# A minibinder against an Actinomycetota flavin reductase family protein

The target is a flavin reductase family protein from an Actinomycetota bacterium.

Target sequence: MFATGVTVITTLAGDQAHGMTANAFMSVSLRPPLILISVDRRARMNALLREGARYGVSVLEASQARLSDRFAGRETADAPEPEFEIVHDTPLVGGALAHLVARVVRCYWGGDHSLFLGQVEYVRYGEGAPLLFHGGRYEQIGQGGSDATSD

Starting binder: DEEEFLKFMKLSLDVFARRAKGIGSKELEELVKRARELAEKAPEDEEADREFMKVGIKIMEELMNQ

Predicted complex (target, then binder):
Amino acid sequence: MFATGVTVITTLAGDQAHGMTANAFMSVSLRPPLILISVDRRARMNALLREGARYGVSVLEASQARLSDRFAGRETADAPEPEFEIVHDTPLVGGALAHLVARVVRCYWGGDHSLFLGQVEYVRYGEGAPLLFHGGRYEQIGQGGSDATSD
Amino acid sequence: DEEEFLKFMKLSLDVFARRAKGIGSKELEELVKRARELAEKAPEDEEADREFMKVGIKIMEELMNQ
Repeated sequence: MFATGVTVITTLAGDQAHGMTANAFMSVSLRPPLILISVDRRARMNALLREGARYGVSVLEASQARLSDRFAGRETADAPEPEFEIVHDTPLVGGALAHLVARVVRCYWGGDHSLFLGQVEYVRYGEGAPLLFHGGRYEQIGQGGSDATSD
Repeated sequence: DEEEFLKFMKLSLDVFARRAKGIGSKELEELVKRARELAEKAPEDEEADREFMKVGIKIMEELMNQ
């Protein structure tokens, strides 16, 4: 069993923010600053992310489990309404551990997922701990995320 | 701004290191180790940055094939 960080991909659909949890993201170049994201081919995000489209990446903070459920499409009776920060006309999930804005420069077909190569236009890395997801449950700081502390 | 992106790169590599261990793929673990080494050199070495991109694409391709 393993824990993974939770990220939310966001973009504008008209004048409304649309978001979903990402299957994967990875930085792949420093100069230029490039990332890859993987999106399930059935997700509406695939229709929104065309070449030139901007999207946000928000790495959720440990206190944001209910918000993660909303973006994953898991209905909860008391899920909070998301608050978005707008940067470069792009929504970002408020209160997240880290924020990034990228513009789609290429899309690749990957079977049951699409990969989107994005050029990064904004980065903010904040304070706190990442929200971790493990075995269908969210975990708090220090349960599965401490391997990075090799001090 | 570049310094902030380097922090983001570290975060993403930590995430993939955990996924590789969780999957139990030794090939993915080796790719992530290589990516970490390249990322450390990338600010001062353009060849390392280009190789980092190649390794990153391989990591994502391997994840999609799992």

Nothing here is measured in a lab; structures and outcomes alike are computed predictions.

## The outer ends of the interface

The first mutant replaces binder Glu4 with Lys, Met9 with Gly and Met64 with Tyr, and the complex is predicted to form less readily than with the starting design. Originally, Glu4 hydrogen-bonds to the backbone of target Tyr125, Met9 lies against target Ser27 and Leu30, and Met64 meets target Gly110 and Leu115. Glycine removes a side chain and tends to loosen a helix, but the mutant cannot be placed reliably, so that explanation is a guess.

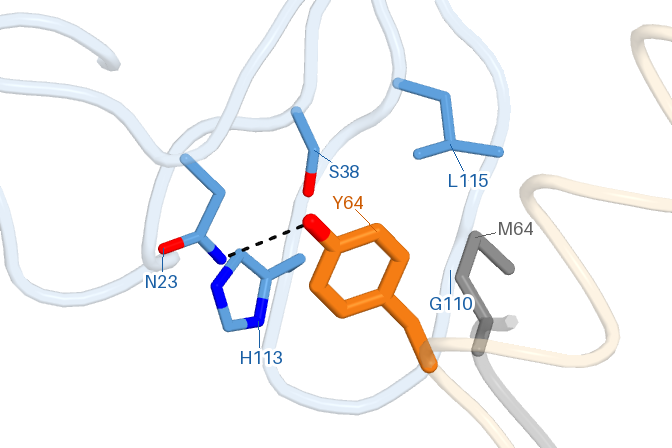
Met64 to Tyr near target Gly110, His113 and Leu115, with the old side chain gray, the new one orange and target residues blue. Only one of the repeated predictions is pictured each time, with dashes for its possible hydrogen bonds; the text goes by what most predictions agree on, which may be fewer bonds.

With Glu2 to Asn, Glu4 to Lys and Lys21 to Gln, predicted binding appears unaffected. Asn2 gives up the salt bridge to target Arg31, and Lys4 keeps target Val123 but loses the bond to Tyr125. New contacts may compensate: Gln21 reaches target Phe2, and the backbone of binder Ala42 bonds to target Arg31. The starting design remains the running best.

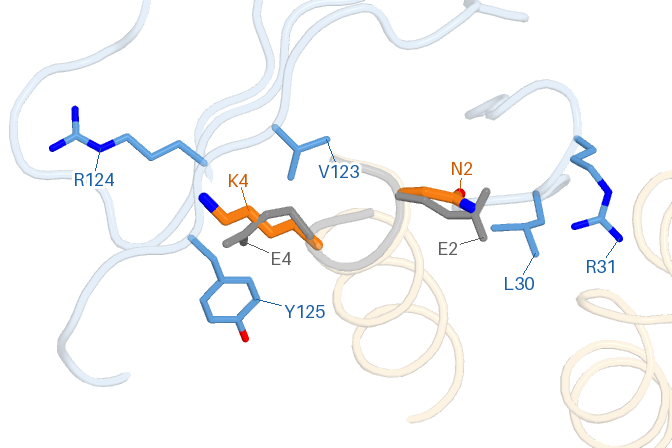
Glu4 to Lys and Glu2 to Asn, with target Leu30, Arg31, Val123 and Tyr125.

## Around the target's Leu30 loop

Once Asp49 to Glu and Ile57 to Val are introduced, the modeled interaction weakens. Asp49, in helix 3, hydrogen-bonds to the backbone of target Leu30 and Arg31, whereas Ile57 only grazes target Leu36. Glutamate keeps the charge but adds a methylene, which could overshoot those backbone groups. No dependable pose emerges to confirm it.

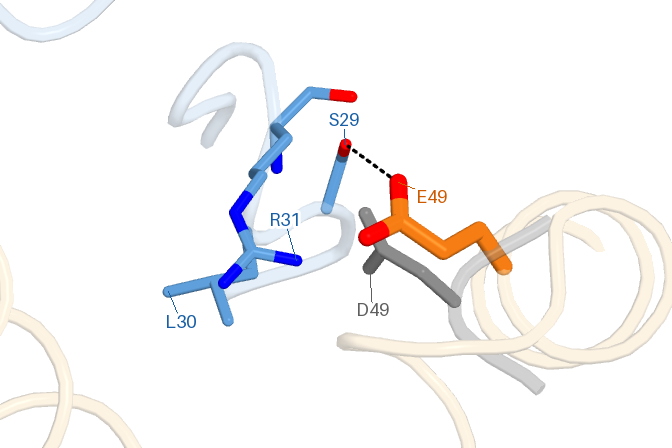
Asp49 to Glu beside target Ser29, Leu30 and Arg31.

Next come Phe5 to His and Pro43 to Val, which leave predicted binding about the same and are not kept. Phe5 occupies a largely hydrophobic patch that includes target Leu30, Pro33, Ile35, Leu100 and Val120. Histidine retains only Leu30 and Pro33 but adds a hydrogen bond to the backbone of target Ser29. Val43 loses target Leu30 while preserving the backbone bond to Arg31. Apparently phenylalanine is not essential at position 5.

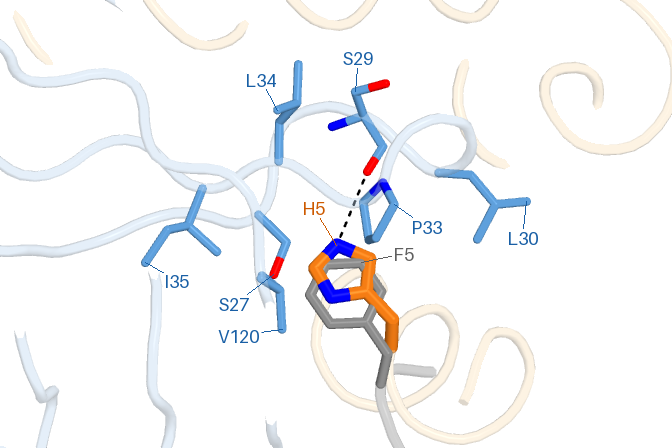
Phe5 to His among target Ser29, Leu30, Pro33 and Ile35.

For Arg18 to Ile, Ala35 to Thr and Asp49 to Met, the prediction is a loss of affinity. Binder positions 18 and 35 have only marginal contact with the target. Methionine cannot reproduce the aspartate's hydrogen bonds to the loop, which makes it the natural suspect, though the new arrangement is uncertain.

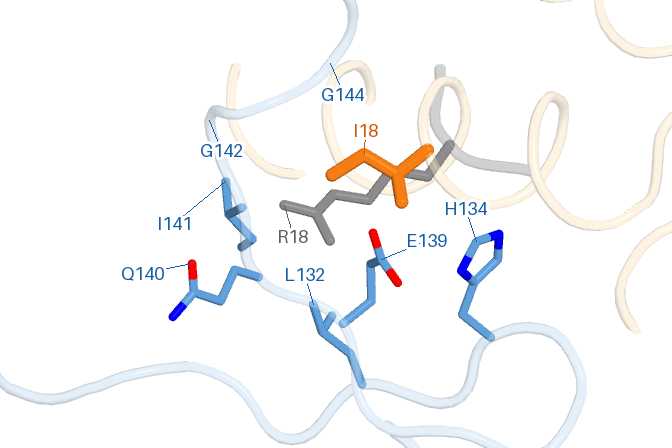
Arg18 to Ile, with target Leu132, His134 and Ile141.

In the mutant with Phe16 to Gln, Met53 to Ile and Gly56 to Ile, the predicted strength of binding shrinks. Phe16 had covered target Phe25 and Met26. Met53 had made a backbone-to-backbone bond with target Val28, and Gly56 sits just off that same strand. Branched side chains here might hold helix 3 away from the target, but there is no trustworthy pose to inspect.

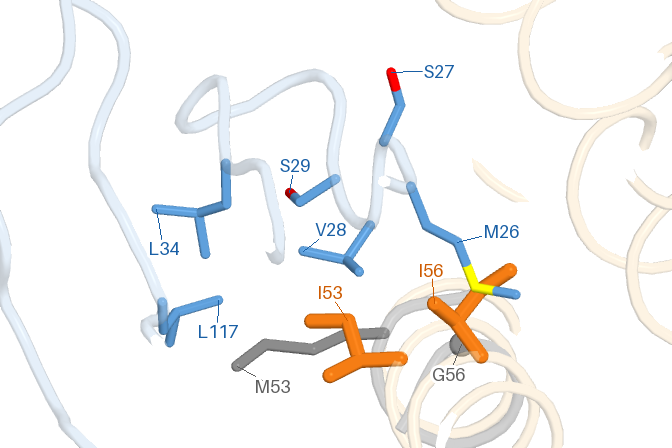
Met53 to Ile and Gly56 to Ile along target Met26, Val28 and Leu34.

Upon replacing Leu11 with Val, Gly22 with Tyr and Asp49 with Glu, the complex is predicted to form less readily, with no settled pose. Valine may fall short of target Val59 and Tyr125, which Leu11 reaches, and tyrosine adds bulk near target Phe2. Glu49 has now accompanied a decline in different settings, although never alone.

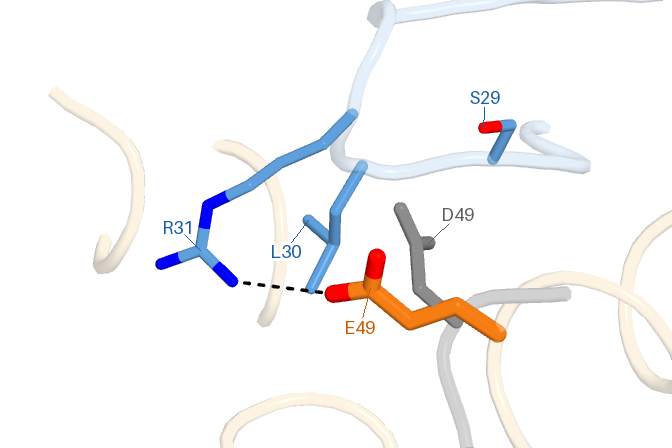
Asp49 to Glu, with target Ser29, Leu30 and Arg31.

## Along the target's Phe25 strand and its flanks

In the presence of Phe16 to Gln and Met53 to Ala, predicted binding appears roughly unaffected. This result is doubtful because the mutant cannot be positioned with confidence, and it is not kept. Alanine could preserve the backbone bond to target Val28 while surrendering side-chain packing against Val28 and Leu34. Tentatively, the earlier Gln16 mutant suffered more from its isoleucines than from the glutamine.

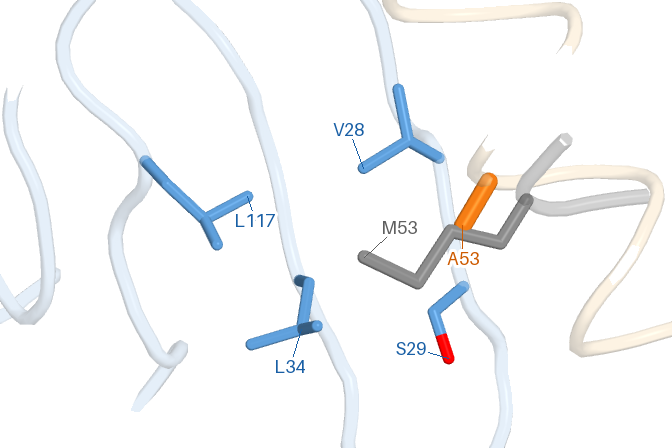
Met53 to Ala near target Val28, Leu34 and Leu117.

Once Phe5 to Leu and Leu13 to Pro are introduced, the computed interaction weakens and the pose becomes uncertain. Leucine is a chemically reasonable occupant of the patch around target Pro33. Leu13 merely brushes target Met26, but it lies in the middle of helix 1, where proline would interrupt backbone hydrogen bonding. Damage to the helix seems the likelier cause.

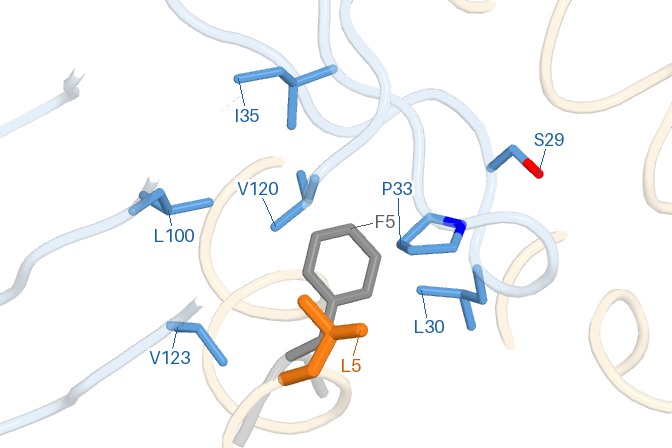
Phe5 to Leu among target Pro33, Ile35, Leu100 and Val120.

Modeling Arg19 to Leu, Asp49 to Pro and Phe52 to Leu together appears to impair binding. Arg19 had rested on target Thr4 and bonded to the backbone of target Asn23, while Phe52 lay along target Ser27 to Ser29. The replacements remove polar groups from positions 19 and 49 and put proline into helix 3. Without a reliable complex, these liabilities cannot be separated.

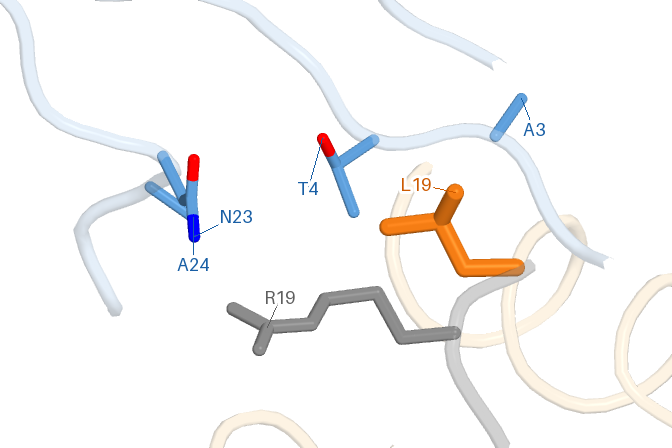
Arg19 to Leu beside target Thr4 and Asn23.

For Lys7 to Leu, Met9 to Pro and Leu13 to Val, affinity is predicted to fall, and no convincing pose is found. Lys7 had leaned on target Tyr125, and Met9 on target Ser27 and Leu30. Proline at position 9, like the earlier glycine, is a poor helix former, so both results may reflect the need for a regular helix 1.

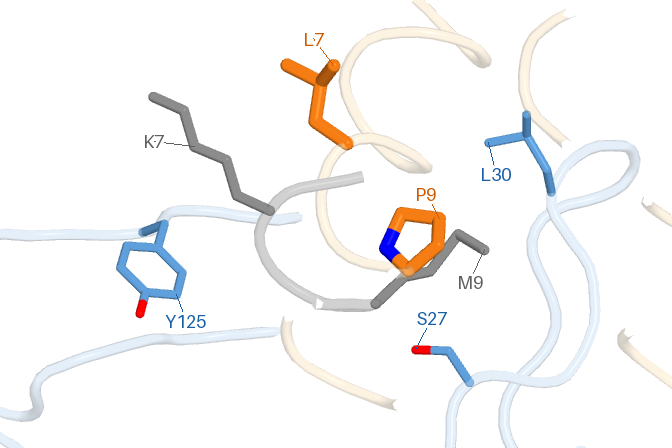
Met9 to Pro and Lys7 to Leu, laid onto the earlier design's pose, with target Ser27, Leu30 and Tyr125.

With Phe16 to Val and Asp49 to Tyr, the predicted strength of binding drops. Valine offers less surface to target Phe25 and Met26, and tyrosine is a bulky substitute for a short carboxylate against the target's loop. The pose is again unresolved. Every mutant that gives up Asp49 has fared worse, and the starting design is still the running best.

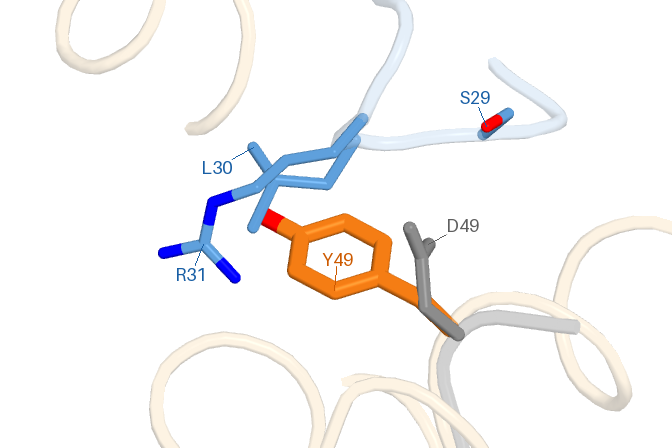
Asp49 to Tyr, laid onto the earlier design's pose, beside target Ser29, Leu30 and Arg31.

## Near the target's N-terminus

Upon replacing Val15 with Phe alone, the complex is predicted to form far more readily. Valine made no consistent contact. Phenylalanine reaches target Gly5, Val59 and Pro130, and its backbone hydrogen-bonds to target Thr4. Nearby, binder Arg18 now bonds to the backbone of target Ala3, and binder Lys21 meets target Phe2. The ring seems to fill unused hydrophobic space and seat this end of helix 1. This mutant becomes the running best.

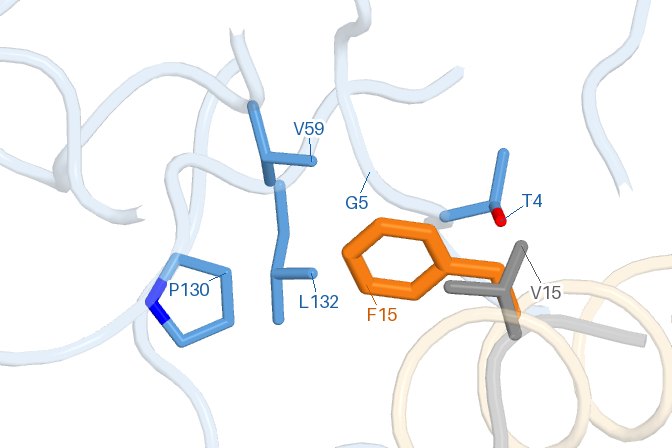
Val15 to Phe among target Thr4, Gly5, Val59 and Pro130.

With Gly22 to Ala and Phe52 to Met added, modeled binding appears unaffected, so neither is kept. Position 22 stays at the fringe, near target Phe2. Met52 holds on to target Val28 and trades Ser27 for Ser29, suggesting that a flexible hydrophobic chain can stand in for the ring.

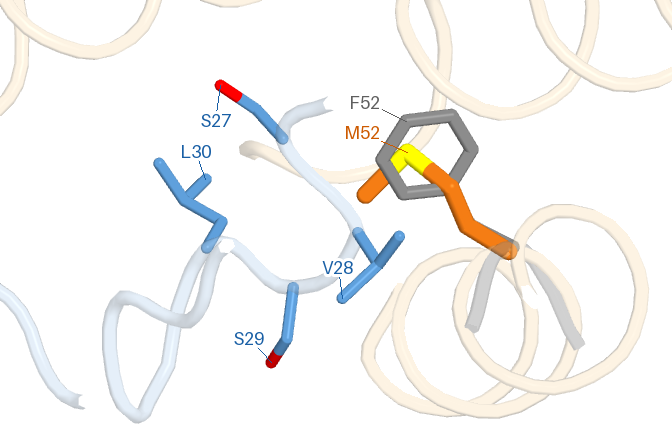
Phe52 to Met along target Ser27, Val28 and Ser29.

## The sheet around target Leu100 and Val123

Once Phe5 to Met and Phe8 to Ile are introduced, the predicted interaction strengthens greatly. Met5 keeps only target Pro33, Val120 and Val123 from the ring's broader footprint. Ile8 retains target Phe25, Leu100 and Val123, leaves Val57, Val59 and Ala98, and gains Tyr125. Meanwhile binder Met9, Leu11 and Ser12 pick up target Ser29, Pro130 and Met26, respectively. Slimmer side chains may let the whole helix settle better, although neither replacement can claim the gain alone. Both join Phe15 in the running best.

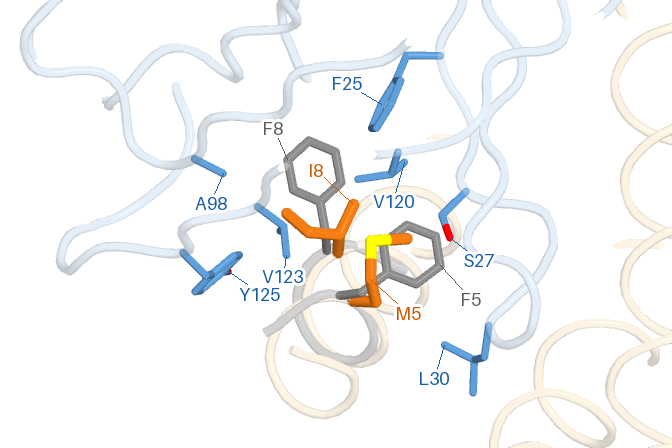
Phe5 to Met and Phe8 to Ile, with target Phe25, Val120, Val123 and Tyr125.

The next mutant models Met5 to Val, Ile8 to Trp and Met64 to Leu, which appears to impair binding severely. Trp8 spreads onto target Val57, Val59, Ala98 and His99 and bonds to the backbone of target Arg124. Yet binder Leu11, Leu13 and Phe16 lose target Pro130, Met26 and Ala24, respectively, as though the large ring were propping up the helix. Val5 also trades target Val120 for Leu30, and Leu64 loses target Ser38, so tryptophan may not be solely responsible.

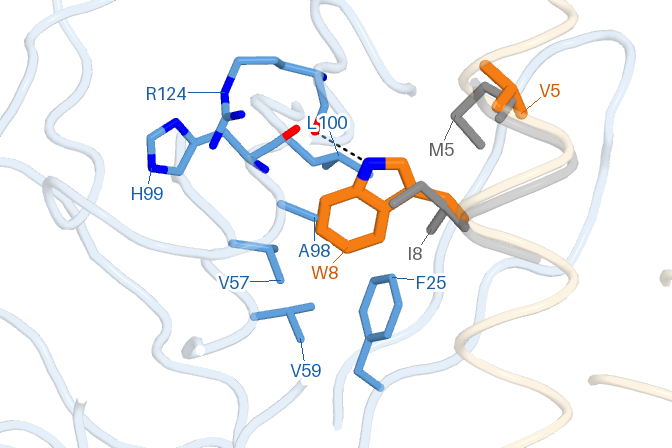
Ile8 to Trp and Met5 to Val, with target Phe25, Val59, Leu100 and Arg124.

For Glu4 to Ile, the prediction is essentially no change in affinity. Isoleucine stays against target Val123 and Arg124 but cannot make the side-chain bond to the backbone of Tyr125. As the earlier neutral mutant with Lys4 suggested, that bond seems dispensable. The running best keeps Glu4.

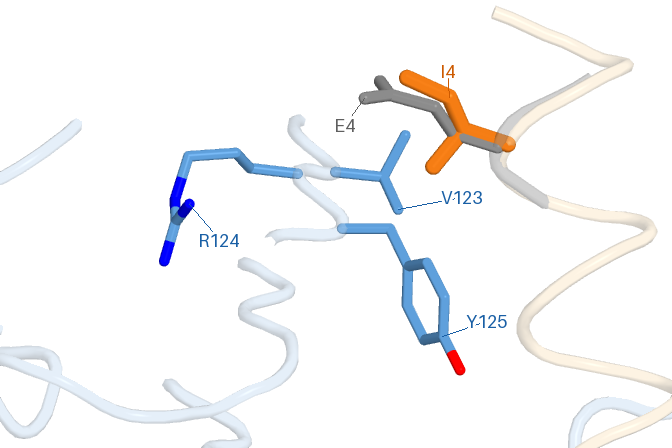
Glu4 to Ile beside target Val123, Arg124 and Tyr125.

## Target Met26 and Arg31

In the mutant with Phe16 to Leu, Glu46 to Asp and Met60 to Val, the predicted strength of binding grows. Leu16 releases target Ala24 and Phe25 but keeps Met26. Val60 withdraws from target Ala24, Ile37 and Ser38, keeps Leu36 and gains Met26. Asp46 forms a salt bridge with target Arg31, which glutamate had hardly reached. Either the ion pair or a neater fit around Met26 could explain the gain, and all three replacements are carried forward.

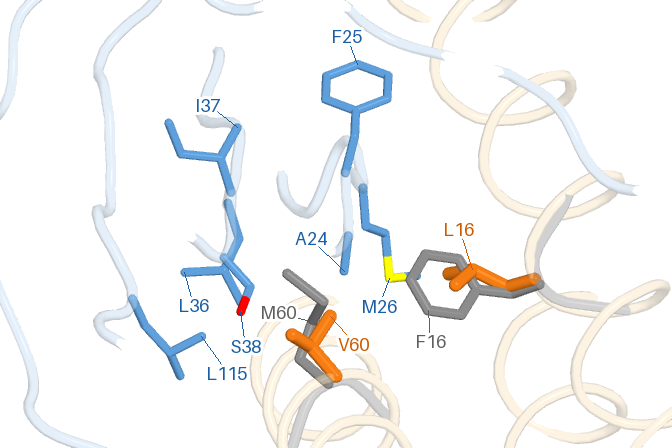
Met60 to Val and Phe16 to Leu around target Ala24, Phe25, Met26 and Leu36.

## What this target wants

The best design overall carries Met5, Ile8, Phe15, Leu16, Asp46 and Val60. It has a confidently modeled interface and is predicted to bind far better than the start.

Final binder: DEEEMLKIMKLSLDFLARRAKGIGSKELEELVKRARELAEKAPEDDEADREFMKVGIKIVEELMNQ

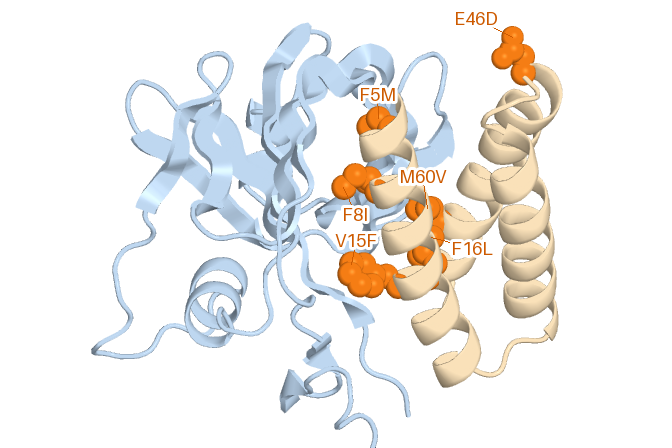
The whole final complex, with the target pale blue, the binder pale orange and side chains that differ from the start as orange spheres.

The predictions favor an unbroken helix 1 with an aromatic ring at binder position 15, against target Gly5, Val59 and Pro130; this is the only gain traced to a single replacement. They also favor moderate aliphatic side chains at binder positions 5 and 8, over target Val123 and its neighbors, and at 16 and 60, beside target Met26.

The preferred polar contacts come from binder Asp49 to the backbone of target Leu30 and Arg31, and from binder Asp46 to the Arg31 side chain. Binder Ser12, Arg19 and Met53 retain their bonds to the target backbone, though their individual worth is untested. Binder positions 4 and 52 appear more forgiving.

On the evidence of combined replacements, the predictions argue against losing Asp49, placing proline in the binding helices or glycine at position 9, and adding bulk at positions 8 and 56. A side chain that touches more of the target does not necessarily improve the predicted fit of the whole binder.